Nanobody mutations against a putative pterin-4-alpha-carbinolamine dehydratase

Target, from Xanthomonadales bacterium: MTELAKMHCQARQGEADRLPKSETHRWLAELPRWELSADGHSIVRNFKFPDFLTAVAFVNVLAAMAEAENHHPDLELGYGRCSVHFNTHDVGGLSLNDFICASKTDALYAASGADRE

Starting nanobody, numbered sequentially along its chain: EVQLVESGGGLVQPGGSLRLSCAASGFDLGISFMSWVRQAPGKGLEWVSYIVDVIGLTNYADSVKGRFTISRDNSKNTLYLQMNSLRAEDTASYYCARGFLPGSPGAVWGQGTLVTVSS

Predicted structure:
């Protein structure tokens, strides 16, 4: 987690930058709270918060991280929750960028203090 | 015990510089959402800057962008705000804070340090 969270996203395109299934599963082992989508093309984690405003604050800081990395998630936001989806459209699946940004998202959630009871 | 103690405030002329310090104890500042927030006399709270050092993320309010720099020293568990090109409107009590929102679970505030920018 810490190692990935310190890396930076790079431009990705084509099959050369798409992660094979074996590499995908190796990186997922580093991110145990993230799940692979049924089609294998995205990774998802659901985050919990005490209220809606805290979830919105998380999304705003997550957006700043995504802009800095030029790699953006799809989000589902509701009261006390946010589902964060990463994939890399330009490779037709997952690239290392998805795991880098997932790791940064985990660090952000931990930094927020929202992951305690 | 979790504490934040600010220092480095004072009287400075317009165009001058100050460096504020915030000593953190009881937690690791480098993996936390840390911010500077200010309150001008008789006014509400205004966020100034935040840092999430572990992921290399910093941000600034438009009013201070280019003049203020947030940073930290892991060996001293201390947060800094370097304030350059100070203006009268920067006059405020400056607070160091942990957490996204005031009053959120786990939020911690210091007692503040006063910065006065005056001729």

All structures here are predictions, and every outcome is computed from them rather than measured.

1. Q: In the starting design, our first baseline, binder Ser32 in CDR1 grazes target Ala111. What does Ser32→Ile do? A: It underperforms badly in silico. No reliable pose emerges, so new contacts cannot be read. A side chain that branches close to the backbone may suit this loop poorly.

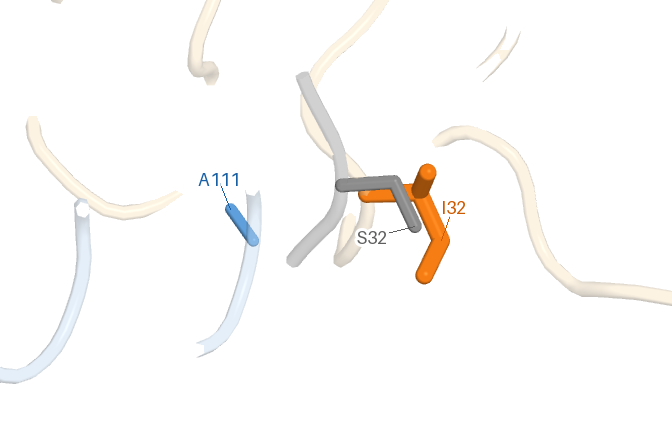
Ser32→Ile near target Ala111, with the old side chain gray, the new one orange and target residues blue. Here and below, any dashes link polar atoms that lie close in one sampled model; only those that persist from model to model count as bonds in the text.

2. Q: Binder Ile55 in CDR2 rests against the target's helical Lys104 and Leu108. How does Ile55→Leu fare? A: It is far inferior by the score, and its placement is uncertain. The two residues are isomers, which suggests that shape matters here beyond hydrophobicity.

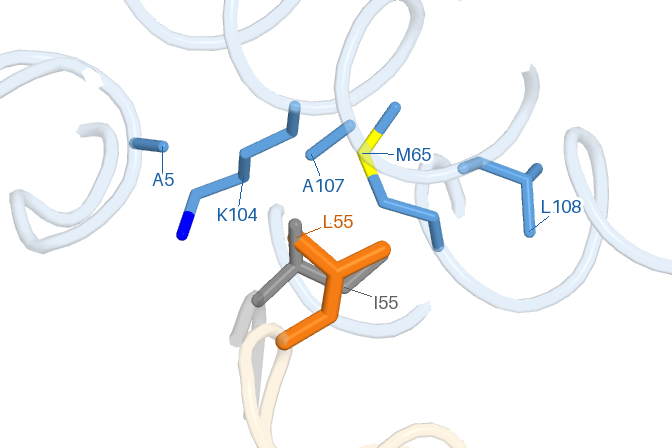
Ile55→Leu with target Ala5, Met65, Lys104, Ala107 and Leu108.

3. Q: Binder Ser32 brushes target Ala111, while Val52 in CDR2 packs against target Leu108. What follows from Ser32→Asp with Val52→Gly? A: The pair is predicted to be severely damaging and yields no trustworthy pose. Glycine removes a hydrophobic partner for Leu108, a plausible cost, but the added charge could also contribute.

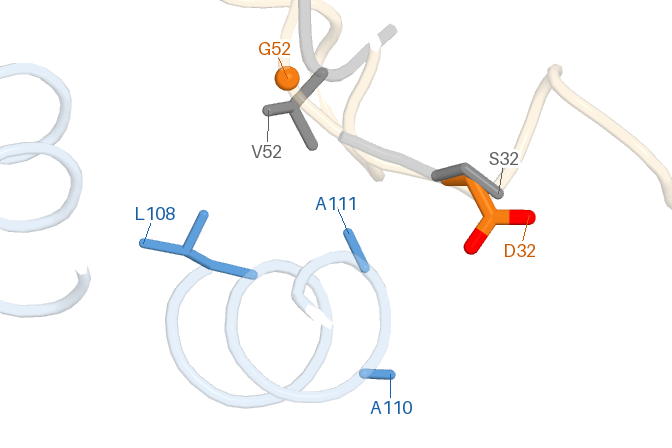
Ser32→Asp and Val52→Gly, overlaid on the earlier design's pose, with target Leu108, Ala110 and Ala111.

4. Q: Binder Asn59 in CDR2 makes only glancing contact with target Ala64. What about Asn59→Ser? A: The mutation underperforms in silico, and the model cannot place the binder confidently. So faint an original contact does not explain the loss.

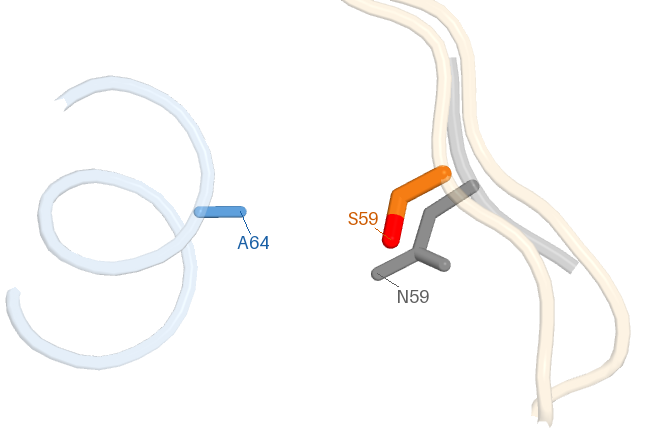
Asn59→Ser beside target Ala64.

5. Q: Binder Arg98 in CDR3 has no consistent target contact. What happens with Arg98→Met? A: Heavy damage is predicted, with no dependable pose. Interface contacts offer no explanation, though the arginine may help organize the binder's own loop.

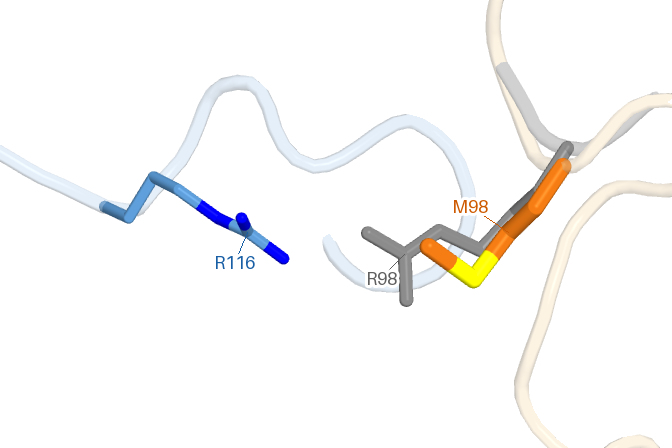
Arg98→Met, overlaid on the earlier design's pose, with target Arg116.

6. Q: Binder Phe100 in CDR3 lies against target Ala57, Phe58, Val61 and Ser112, spanning two helices. How does Phe100→Leu compare? A: It outperforms the baseline in silico and replaces it. Leucine keeps all these partners except Val61, and binder Leu101 gains target Thr54. A smaller, still hydrophobic side chain probably lets the loop settle more comfortably.

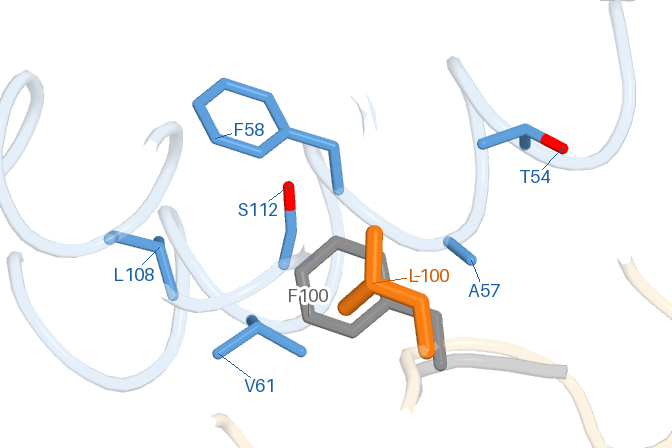
Phe100→Leu with target Thr54, Ala57, Phe58, Val61, Leu108 and Ser112.

7. Q: With Leu100 in place, binder Ser32 still just reaches target Ala111. What does Ser32→Phe bring? A: This variant is inferior by the score. The ring only skims Ala111, as serine did, so it seems to add nonpolar surface without finding a partner.

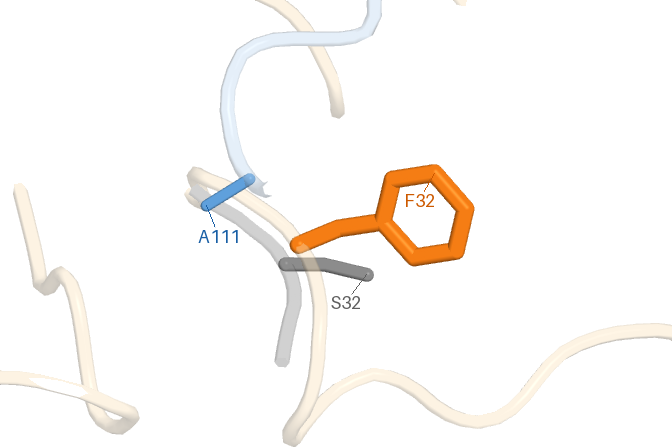
Ser32→Phe near target Ala111.

8. Q: Binder Tyr50 in CDR2 presses on the target's helical Val61. What is the effect of Tyr50→Ile? A: In silico, it underperforms by a wide margin. Isoleucine hardly reaches Val61, and binder Leu101 loses target Thr54, although binder Ile55 and Pro105 pick up packing on target Leu108 and Pro50, respectively. The ring's reach is probably needed to cover Val61.

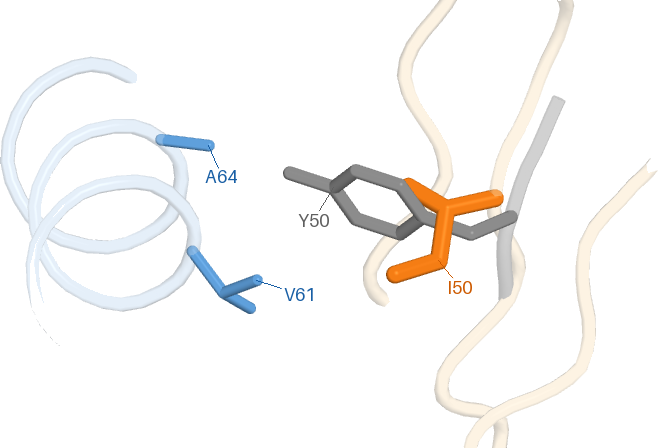
Tyr50→Ile with target Val61 and Ala64.

9. Q: Binder Ser32 grazes target Ala111, and Leu101 in CDR3 covers target Leu53, Thr54 and Ala57. How do Ser32→Glu and Leu101→Gly fare together? A: They are predicted to be highly damaging. Glu32 remains marginal and Gly101 has no lasting contact. Binder Val54 and Pro105 gain target Met1 and Pro50, but binder Arg98 comes near the like-charged target Arg116. Lost hydrophobic cover is a likely cause, though this step cannot separate the mutations.

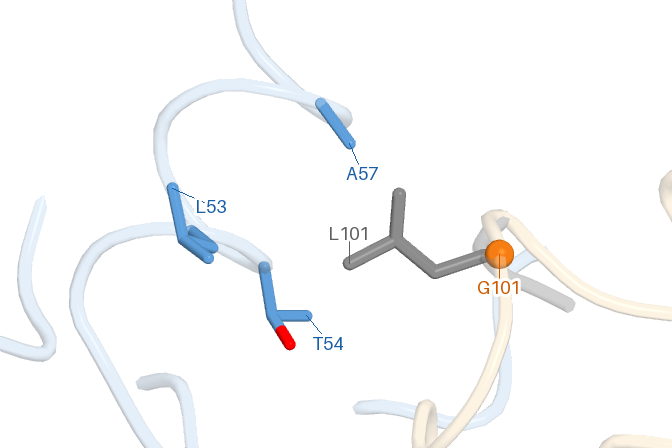
Leu101→Gly with target Leu53, Thr54 and Ala57.

10. Q: Binder Gly99 in CDR3 lightly touches target Ser112. What comes of Gly99→Asn? A: By the score, the result is inferior. Asparagine packs against Ser112 and Gly113, so added contact is not enough. The loop may need glycine's flexibility, or the amide may shed water without gaining a hydrogen bond.

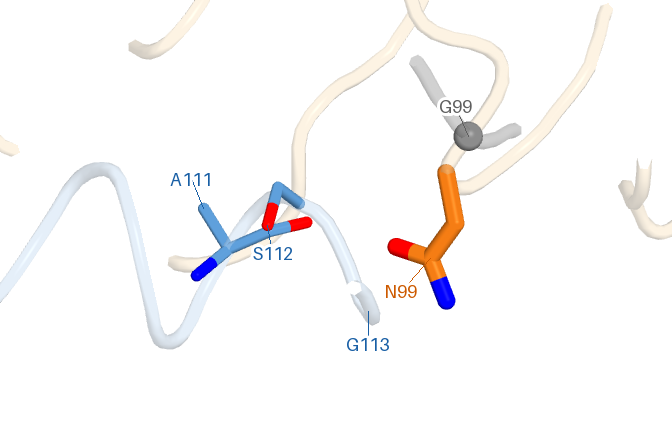
Gly99→Asn with target Ala111, Ser112 and Gly113.

11. Q: Binder Asp53 in CDR2 skims target Lys6, and Leu100 contacts target Ala57, Phe58 and Ser112. What do Asp53→Tyr and Leu100→Ala do? A: The combination greatly underperforms in silico. Neither new residue holds a target contact, and binder Leu101 loses target Leu53. Alanine is probably too short to span the helices, but the change at position 53 may share the blame.

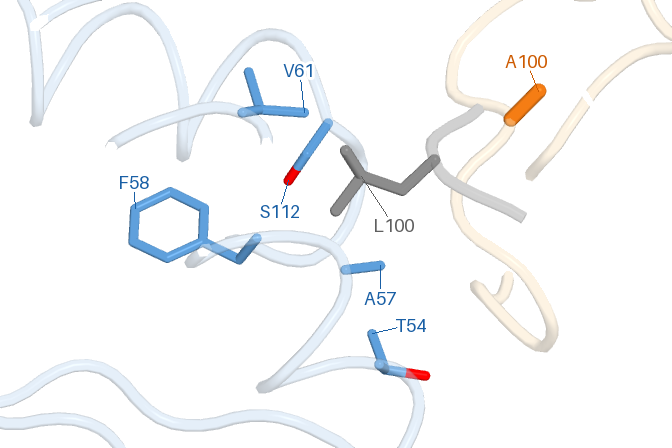
Leu100→Ala with target Thr54, Ala57, Phe58, Val61 and Ser112.

12. Q: Binder Ile31 and Ser32 in CDR1 both brush target Ala111. What results from Ile31→Asp with Ser32→Trp? A: The pair is superior by the score and joins the baseline. Asp31 grazes Ala110 and Ala111, while Trp32 packs against Gly113 and Arg116 in the target's terminal loop. Binder Val54 and Pro105 gain target Ala107 and Pro50. Tryptophan may reach a surface that phenylalanine misses, and aspartate may suit an exposed site, but neither is tested alone.

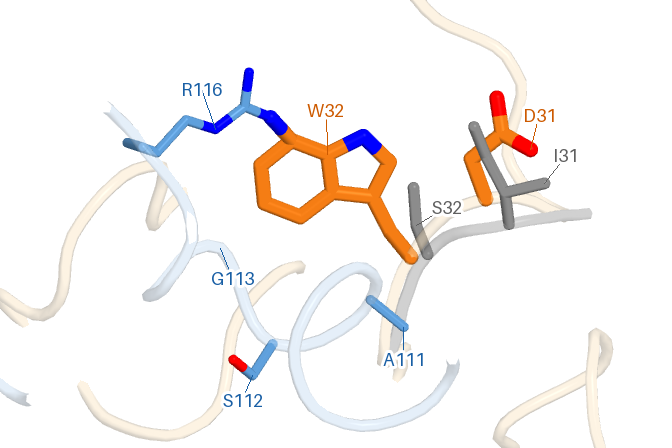
Ile31→Asp and Ser32→Trp with target Ala111, Ser112, Gly113 and Arg116.

13. Q: Binder Thr58 in CDR2 makes no regular contact with the target. How does Thr58→Ile compare? A: It is predicted to be tolerated, with no real change, and the baseline keeps threonine. Isoleucine also stays clear of the target, which probably explains the indifference.

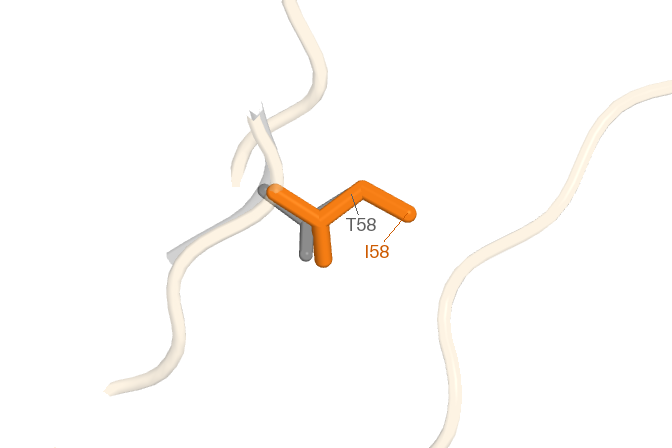
Thr58→Ile, with no target residue close enough to draw.

14. Q: Binder Ala107 in CDR3 has no stable partner on the target. What does Ala107→Ser do? A: The variant is level with the baseline by the score and is not carried forward. Serine finds no partner either, so its hydroxyl appears to offer the interface nothing.

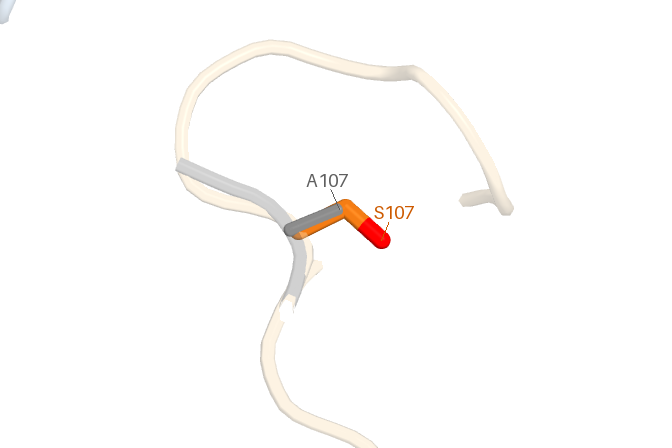
Binder Ala107→Ser, with no target residue within drawing range.

15. Q: Binder Val52 sits against target Leu108. What is the outcome of Val52→Met? A: It proves far inferior by the score. Methionine contacts both Leu108 and Ala111, while binder Phe33 adds packing on Ala111 and binder Ile55 on Leu108. These gains do not explain the drop, but the longer chain may crowd a space suited to valine.

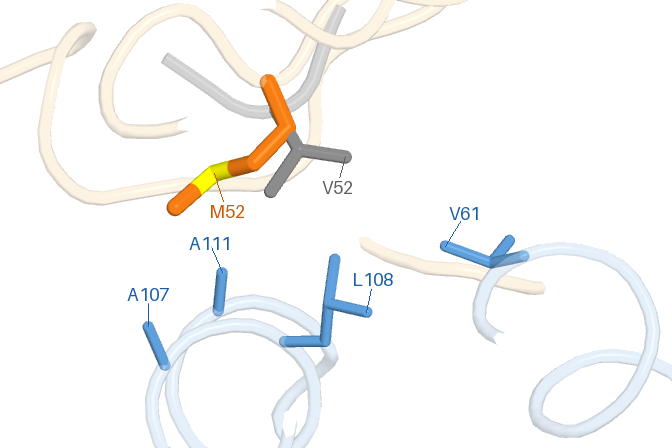
Val52→Met with target Val61, Ala107, Leu108 and Ala111.

16. Q: Binder Phe33 in CDR1 packs against target Val61 and forms a backbone-to-backbone hydrogen bond with target Ala111. How does Phe33→Leu fare? A: The mutation is predicted to be advantageous and enters the baseline. Leucine preserves both interactions, while binder Trp32 gains target Ser112 and binder Pro105 gains target Ala114. Less bulk may let the neighboring loops approach more closely.

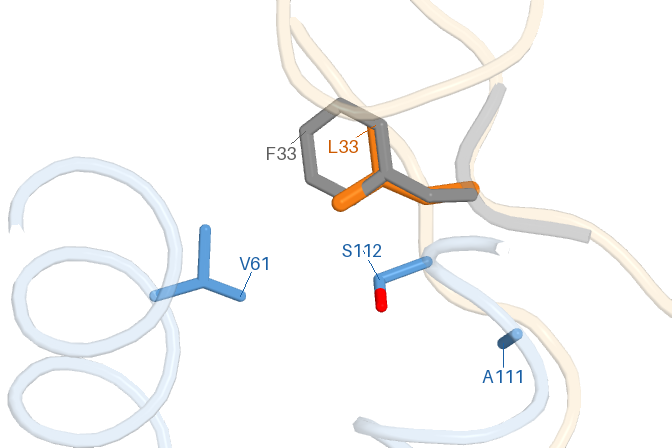
Phe33→Leu with target Val61, Ala111 and Ser112.

The best design combines Ile31→Asp, Ser32→Trp, Phe33→Leu and Phe100→Leu. It far outperforms the starting nanobody in silico, and its interface is modelled with confidence.

Final sequence: EVQLVESGGGLVQPGGSLRLSCAASGFDLGDWLMSWVRQAPGKGLEWVSYIVDVIGLTNYADSVKGRFTISRDNSKNTLYLQMNSLRAEDTASYYCARGLLPGSPGAVWGQGTLVTVSS

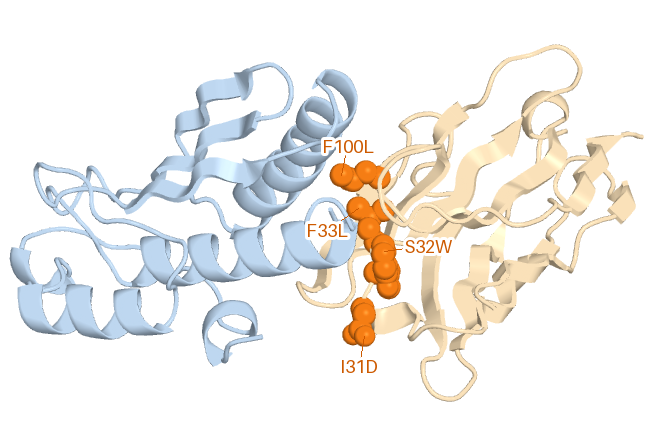
The whole final complex, with the target pale blue, the binder pale orange and side chains that differ from the start as orange spheres.

What does this target want from a binder? The predictions favor closely fitted hydrophobic side chains across its helices. Binder Leu100 covers target Ala57, Phe58 and Ser112, while Leu33 meets target Val61 and keeps its backbone hydrogen bond to Ala111. At both positions, leucine is preferred to phenylalanine. In CDR2, the predictions favor Tyr50's ring on target Val61, compact Val52 on target Leu108, and beta-branched Ile55 on target Met65 and Lys104.

Binder Leu101 adds cover on target Leu53 and Ala57, Leu57 on target Ala64 and Met65, and Val54 on target Ala107. At the target's loops, the favored design places Pro105 against Pro50 and Ala114, and Trp32, accompanied by Asp31, against the stretch from Ser112 to Arg116.

The predictions argue against lengthening Val52, reshaping Ile55, shortening Tyr50, or putting isoleucine or phenylalanine at position 32. Stripping the side chains at 52, 100 or 101 also looks costly, although each is tested only alongside another mutation. Binder Asn59, Arg98 and Gly99 appear best left alone despite their sparse contacts. On this target, the predictions favor good fit over simply adding contacts.